# Design review of a minibinder against a bacterial RyR domain-containing protein

The site on this bacterial RyR domain-containing protein is a largely helical surface where aliphatic side chains lie beside charged and polar ones. A binder has to cover the nonpolar parts while leaving polar groups either a partner or access to water.

Target sequence: MNVTQIARIAHEVNRAYCKSIGDDSHLPWGKASPAERDAAQMSVTAMMRGFQTPEQIHEAWRKELALSGWAHGLRYDPAKKTHPHLVDYASLPLTMRTRDALFLAVMRGAMLQGDPEESAK

Starting minibinder, 68 residues: QIDPEDLVKAIGDALEDTLDDYPDNGIVFSIITDVREFLAEVLRREDPDQDHSDLLDAFEERLRERLQ

In silico complex, binder last:
């Protein structure tokens, strides 16, 4: 199973979780933006190089957006470059941290079968 | 508010739709197992007064039979 296949699975499972808590703003994988698909693939690639915590992945994402001029705001707004999750990981709502944990559960499941060296510790 | 049956169904539907294209049952079943463990932890936190074992057993059985 390759990076794109894992990222698609994680994206769709995460979208279903978000919808179950009232957030249906995410699109199916085939309609997701290039930026959204790239972010999911980057998270899988980071896992493959070594386990990272959800906090580390979040902070890396936040740092990249800050370098591109994005800031915290109440709404996702590409014109103003604001995003509601541009906060410290500890300040993320529990629902968003739970979403990150779901993403990692999918990736861990895929990697335990695909890499015997990874499963050896 | 999270309805345990609605959550488990939504996650199960998404897994079924995305995993159906992959012939490697070992990887597929490993993903199902880890997602089941995630669901167990979330439901224990969000609805702690109920036993979710039957719901989660049905979730796993459904996916293993469908995706074999």
């Amino acid at each position: 199973m390759n990076v794109t296949q894992i990222a698609r699975i994680a994206h769709e499972v995460n979208r279903a979780y978000c919808k179950s808590i009232g957030d249906d703003s995410h699109l199916p994988w085939g309609k997701a933006s290039p930026a959204e698909r790239d972010a999911a693939q980057m998270s899988v690639t980071a896992m493959m190089r070594g386990f990272q915590t959800p906090e580390q992945i979040h902070e890396a994402w936040r740092k990249e957006l800050a370098l591109s001029g994005w800031a915290h705001g109440l709404r996702y707004d590409p014109a103003k470059k604001t995003h509601p999750h541009l906060v410290d990981y500890a300040s993320l709502p529990l629902t968003m941290r739970t979403r990150d944990a779901l993403f990692l559960a999918v990736m861990r499941g895929a990697m335990l079968q695909g890499d015997p060296e990874e499963s050896a510790k | 508010q999270i309805d345990p049956e609605d959550l488990v169904k939504a996650i199960g539907d998404a897994l079924e739709d995305t995993l159906d294209d992959y012939p490697d049952n070992g990887i597929v079943f490993s993903i199902i197992t880890d997602v089941r463990e995630f669901l167990a932890e979330v439901l224990r936190r969000e609805d702690p007064d109920q036993d979710h074992s039957d719901l989660l057993d049905a979730f796993e059985e459904r996916l293993r039979e469908r995706l074999q």

All structures and binding effects described here come from computational prediction, not from experiment.

Initially, binder helix 1 runs along target Ile9, Val13 and Tyr17, while helix 2 covers target Met1 and the stretch from Leu94 to Gln113. Each candidate carries binder mutations made on the parent, the best design so far, and is compared with it.

1. Phenylalanine 38 to leucine and glutamate 46 to glutamine alter helix 2, where the ring rests on target Thr98, Ala101 and Leu102 and the glutamate grazes Leu94. The candidate ranks level with the parent and is not kept. Leucine may be an adequate nonpolar substitute, but no reliable pose shows how.

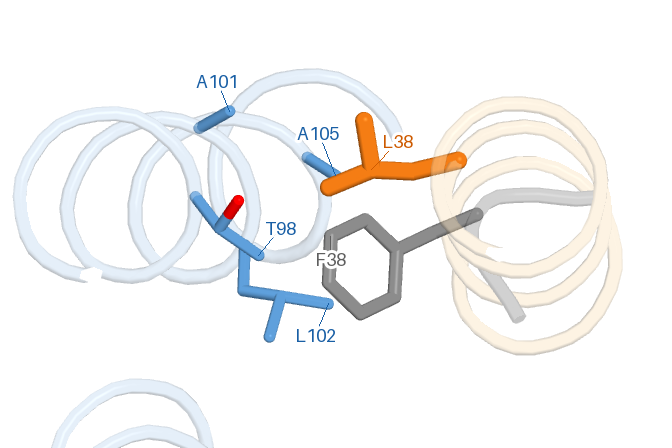
Phenylalanine 38 to leucine, with the old side chain gray, the new one orange, and target Thr98, Ala101, Leu102 and Ala105 blue. Each close-up shows one of several predicted models, with close polar atoms joined by dashes; the text follows the consensus of the predictions, so the two can differ.

2. Threonine 18 to glutamine and leucine 19 to histidine replace two helix 1 residues lying against target Ile9, the threonine also meeting Glu12. The pair underperforms in silico. Its placement is uncertain, though larger polar groups plausibly make a poor cover for an isoleucine.

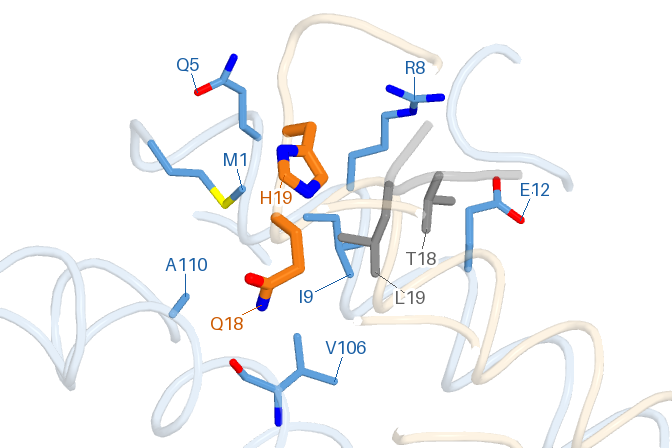
Threonine 18 to glutamine and leucine 19 to histidine, overlaid on the parent's pose near target Arg8, Ile9 and Glu12.

3. Tyrosine 22 to phenylalanine accompanies phenylalanine 38 to isoleucine. The loop tyrosine touches target Met1, Gln5 and Ile9 and hydrogen-bonds to Arg8, while the phenylalanine covers the patch around target Leu102. This candidate ranks worse. Without a dependable pose, either the missing hydroxyl or the loss of the helix 2 ring could be responsible.

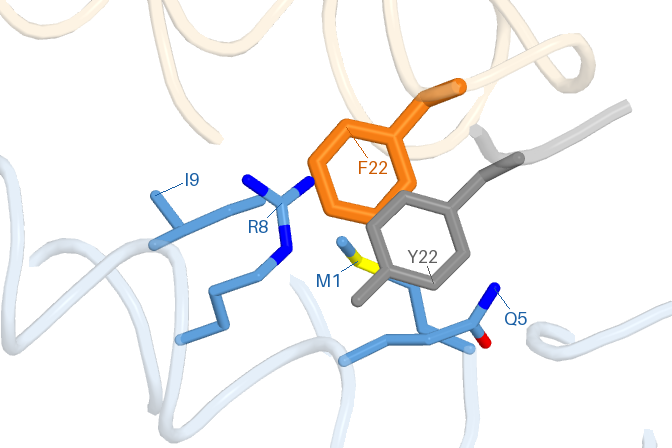
Tyrosine 22 to phenylalanine beside target Met1, Gln5, Arg8 and Ile9.

4. Alanine 10 to methionine, leucine 15 to methionine and arginine 45 to phenylalanine span both helices. The alanine skims target Ala16, the leucine meets Val13, and the arginine touches Leu94 and hydrogen-bonds to Thr98. The set is predicted to diminish binding. New contacts are unresolved, but phenylalanine cannot supply that hydrogen bond, and the methionines may fit poorly.

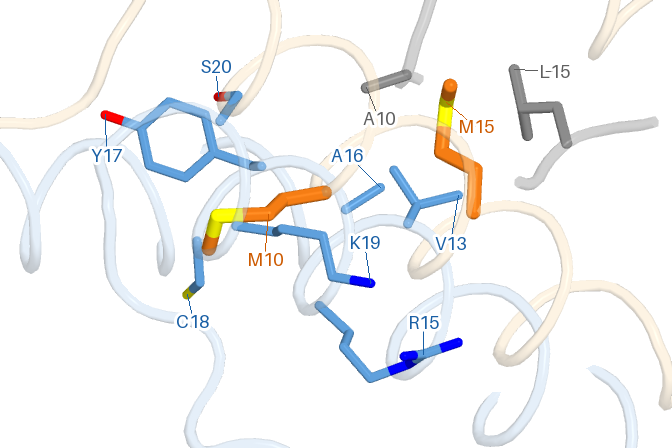
Leucine 15 to methionine and alanine 10 to methionine, overlaid on the parent's pose near target Val13, Ala16 and Tyr17.

5. Aspartate 24 to asparagine, isoleucine 27 to glutamine and valine 42 to histidine come together. The loop aspartate has no lasting partner; on helix 2, the isoleucine contacts target Met1, Ala110 and Gln113, and the valine brushes Thr98. The candidate outperforms the parent in silico and replaces it. Binder Gln27 hydrogen-bonds to the backbones of target Met1 and Ala110, and binder His42 settles against target Thr98. Binder Asn24 stays free, and Ile11 loses its contacts with target Val13, Ala16 and Tyr17. An amide bridging two backbone sites is a plausible benefit, though no mutation is tested alone.

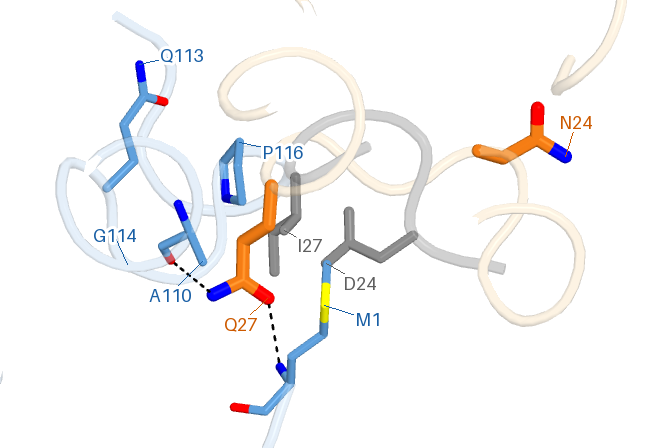
Isoleucine 27 to glutamine and aspartate 24 to asparagine, with target Met1, Ala110 and Gln113.

6. Aspartate 21 to glutamate lengthens the helix 1 residue that forms a salt bridge with target Arg8, and valine 28 to aspartate changes a helix 2 residue just reaching target Met1. The result is expected to be a weaker binder. No pose is trustworthy, so a strained salt bridge or an unpaired charge near methionine remains conjecture.

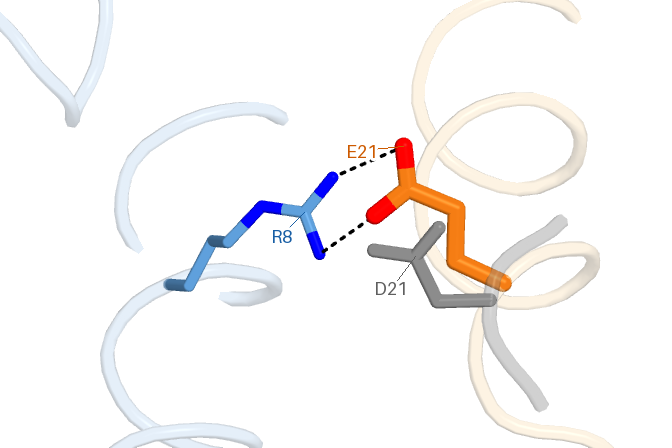
Aspartate 21 to glutamate beside target Arg8.

7. Threonine 18 to glutamate joins isoleucine 31 to tyrosine and aspartate 34 to threonine. The original threonine meets target Ile9 and Glu12, and the isoleucine sits among target Met1, Val106, Gly109 and Ala110. The aspartate touches target Ala105 and hydrogen-bonds to the Gly109 backbone. The candidate ranks far worse. Its geometry is unsettled, but repulsion from target Glu12 and crowding by the tyrosine ring are reasonable suspects.

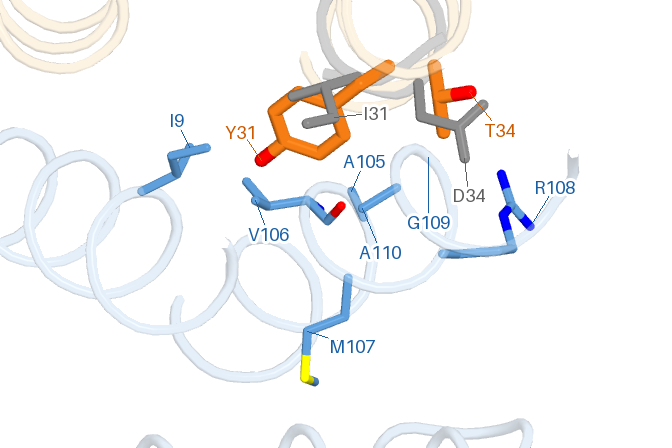
Isoleucine 31 to tyrosine and aspartate 34 to threonine, overlaid on the parent's pose near target Ala105, Val106, Gly109 and Ala110.

8. Alanine 10 to valine enlarges a residue skimming target Ala16, while aspartate 34 to serine shrinks the one over target Ala105 and Gly109. Together they are predicted to boost binding greatly, and both carry forward. Binder Ser34 hydrogen-bonds to the target Ala105 backbone, while binder Val10 only brushes target Ala16 and Ser20. Elsewhere, binder Ile11 and Val35 gain contact with target Leu102 and Val106 respectively, and the binder Thr18 backbone hydrogen-bonds to target Arg8. The small serine may let the helices seat more closely, although the valine could share the credit.

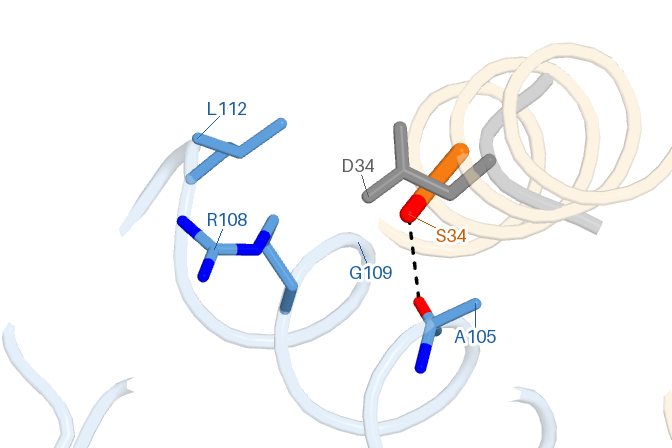
Aspartate 34 to serine near target Ala105, Arg108 and Gly109.

9. Alanine 14 to leucine, tyrosine 22 to glutamine and valine 35 to serine affect contacts with target Val13, with Met1 and Gln5, and with Val106, respectively. The candidate underperforms by a wide margin in silico. It has no reliable pose; added bulk on helix 1 or lost nonpolar surface at the other two positions could explain the drop.

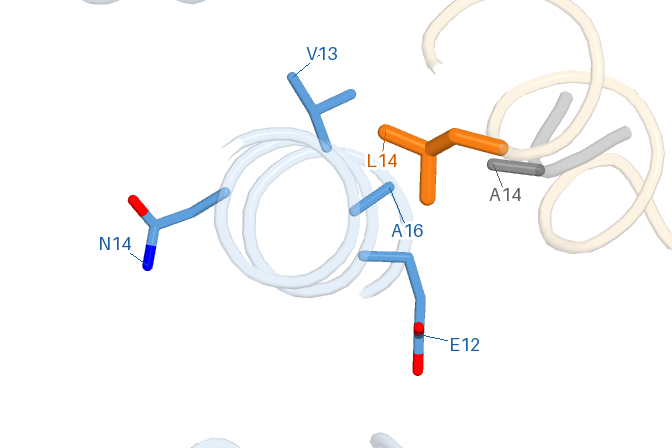
Alanine 14 to leucine near target Glu12, Val13 and Ala16.

10. Alanine 14 to glutamate, leucine 19 to methionine and glutamine 27 to serine replace residues touching target Val13, Ile9, and the Met1 and Ala110 backbones, respectively. A much weaker binder is expected. The glutamate lies near the like charge of target Glu12, the methionine holds no steady contact, and the serine keeps only the Ala110 hydrogen bond of the original two. Binder Ile11 and Thr18 lose contacts, while Asn25 and Ile31 gain them. Repulsion, poorer packing and the broken bridge may all contribute.

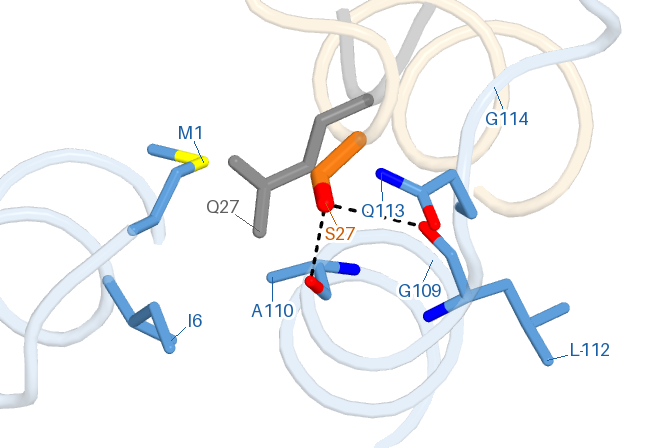
Glutamine 27 to serine near target Met1, Ala110 and Gln113.

11. Leucine 7 to isoleucine, leucine 15 to valine and isoleucine 31 to valine all preserve aliphatic character. The leucines contact target Tyr17 and Val13 respectively, and the isoleucine meets target Met1, Val106, Gly109 and Ala110. The candidate ranks far worse. Binder Ile7 keeps its partner, but Val15 hardly reaches target Val13, and binder Val31 loses target Met1 and Val106. Binder Gln27 and Val35 also lose packing. The shorter side chains probably leave gaps.

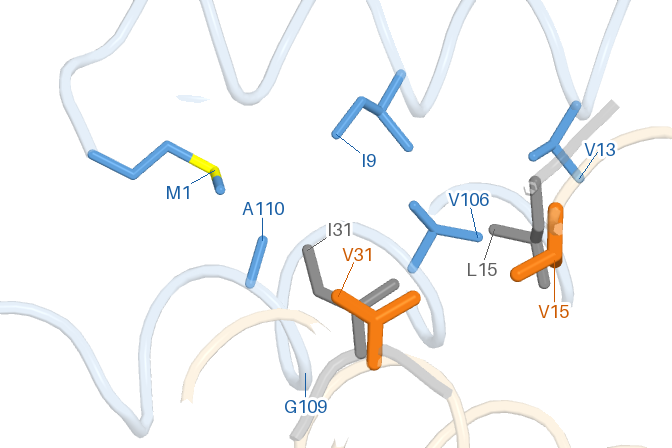
Isoleucine 31 to valine and leucine 15 to valine, with target Met1, Val13, Val106 and Gly109.

12. Isoleucine 2 to proline changes a loop residue grazing target Ser20, and valine 10 to threonine changes one grazing target Ala16 and Ser20. This candidate ranks better and becomes the parent. The proline rests on target Ser20 and Ile21, and the threonine on Ala16. Binder Gln27 gains target Gln113, although the binder's Thr18 backbone hydrogen bond and Val35 packing lapse. Firmer contact at this end of helix 1 may outweigh those losses.

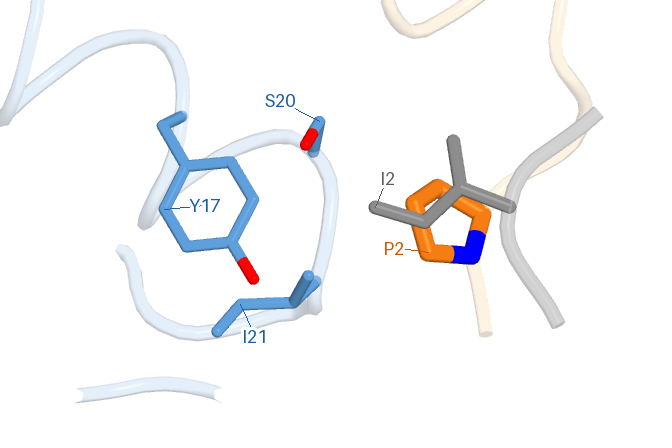
Isoleucine 2 to proline beside target Tyr17, Ser20 and Ile21.

13. Aspartate 17 to glycine and glutamate 46 to isoleucine remove acids that lightly touch target Arg8 and Leu94, respectively. Predicted binding is essentially unchanged, and the parent stays. The glycine remains marginal and the isoleucine finds no steady partner, suggesting that neither acid contributes much. New contacts from binder Thr10 to target Lys19 and binder Thr18 to target Arg8 bring no evident gain.

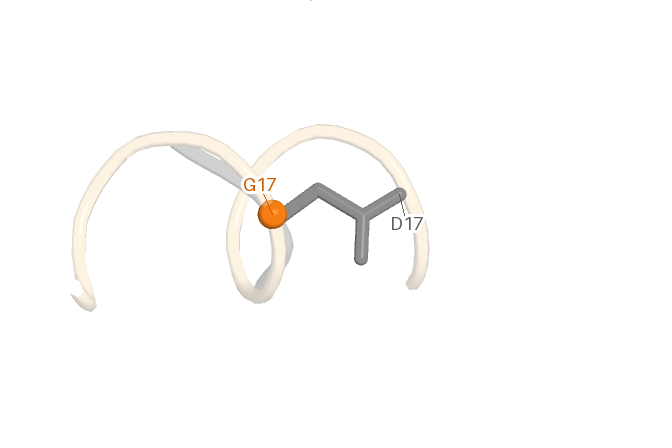
Aspartate 17 to glycine, with no target residue close enough to draw.

14. Serine 34 to isoleucine replaces the hydrogen-bond partner of the target Ala105 backbone, and valine 35 to isoleucine extends a residue skimming target Leu102 and Val106. The pair is predicted to diminish binding sharply. Both isoleucines make contact, the first with target Ala105 and Gly109, the second with Leu102, Ala105 and Val106. However, the hydrogen bond disappears, binder Ala14 loses target Val13, and binder Phe38 loses target Ala105. The added bulk may prop the interface open.

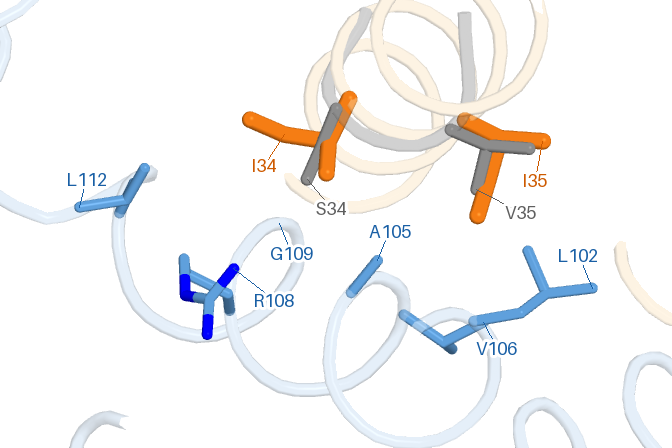
Serine 34 to isoleucine and valine 35 to isoleucine, with target Leu102, Ala105, Val106 and Gly109.

15. Aspartate 6 to glutamine on helix 1 and glycine 26 to tyrosine on helix 2 alter glancing contacts with target Ser20 and Gln113, respectively. The candidate performs about as well as the parent in silico and is not adopted. The tyrosine leans on target Gln113, while the glutamine has no lasting partner. Covering a flexible polar side chain apparently adds little.

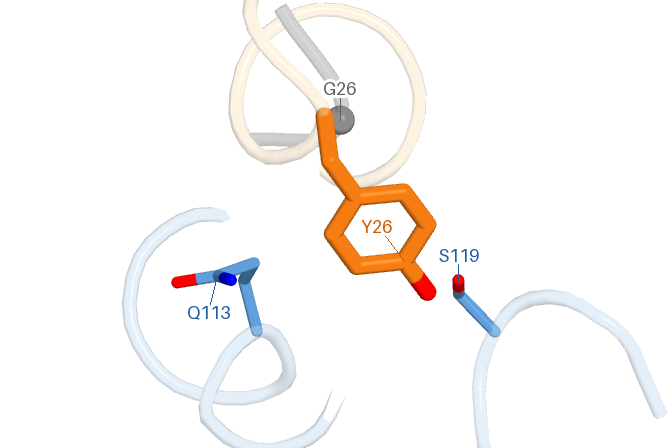
Glycine 26 to tyrosine near target Gln113 and Ser119.

16. Aspartate 17 to arginine and glutamate 46 to phenylalanine revisit the faint contacts with target Arg8 and Leu94. The ranking hardly moves, so the parent stands. The arginine forms a salt bridge with target Glu12 but approaches the positive Arg15, and these effects may cancel. The phenylalanine lies on target Leu94 without apparent benefit.

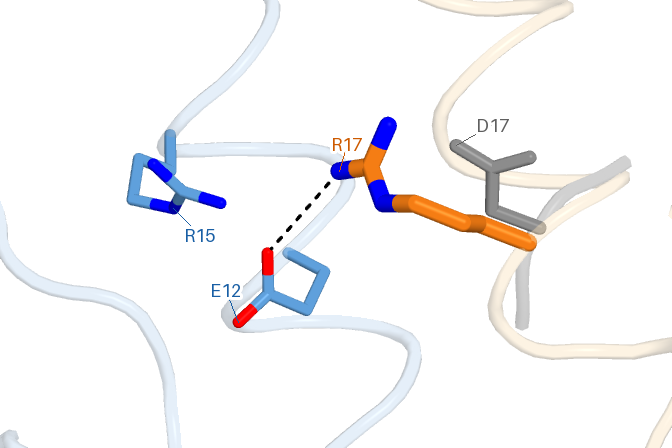
Aspartate 17 to arginine near target Glu12 and Arg15.

The best design is candidate 12, which ranks far better than the start and has a confidently predicted interface. It carries binder Pro2, Thr10, Asn24, Gln27, Ser34 and His42.

Final sequence: QPDPEDLVKTIGDALEDTLDDYPNNGQVFSIITSVREFLAEHLRREDPDQDHSDLLDAFEERLRERLQ

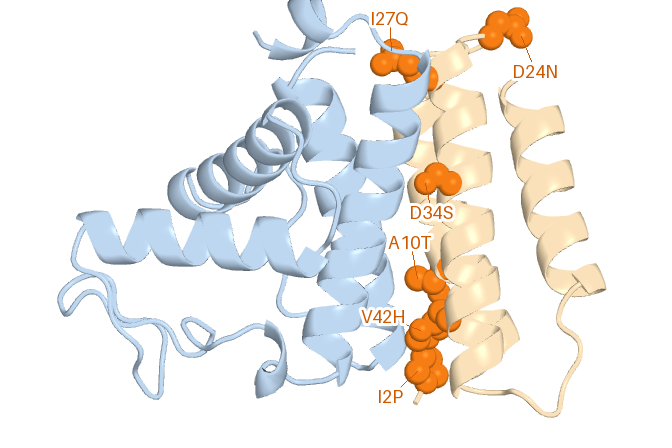
The final complex, with the target pale blue, the binder pale orange and side chains that differ from the start as orange spheres.

The predictions favor closely fitted nonpolar packing combined with hydrogen bonds to the target backbone, although grouped mutations make each preference an inference. On helix 1, they favor binder Ala14, Leu15, Thr18 and Leu19 over target Ile9 and Val13, with binder Asp21 pairing with target Arg8. Binder Pro2, Leu7 and a compact Thr10 cover the target from Ala16 to Ile21, while the binder's aromatic Tyr22 covers target Met1 and Gln5.

On helix 2, they favor an amide at binder position 27 bridging two backbone sites, isoleucine at 31, a small hydroxyl-bearing serine at 34, valine at 35 and a sizeable nonpolar residue at 38. Binder positions 6, 17, 26 and 46 appear tolerant. The changes to avoid, as modelled, are extra bulk at binder positions 14, 31 and 34, shorter side chains at 15, 27 and 31, and acids at 14 or 18, next to target Glu12.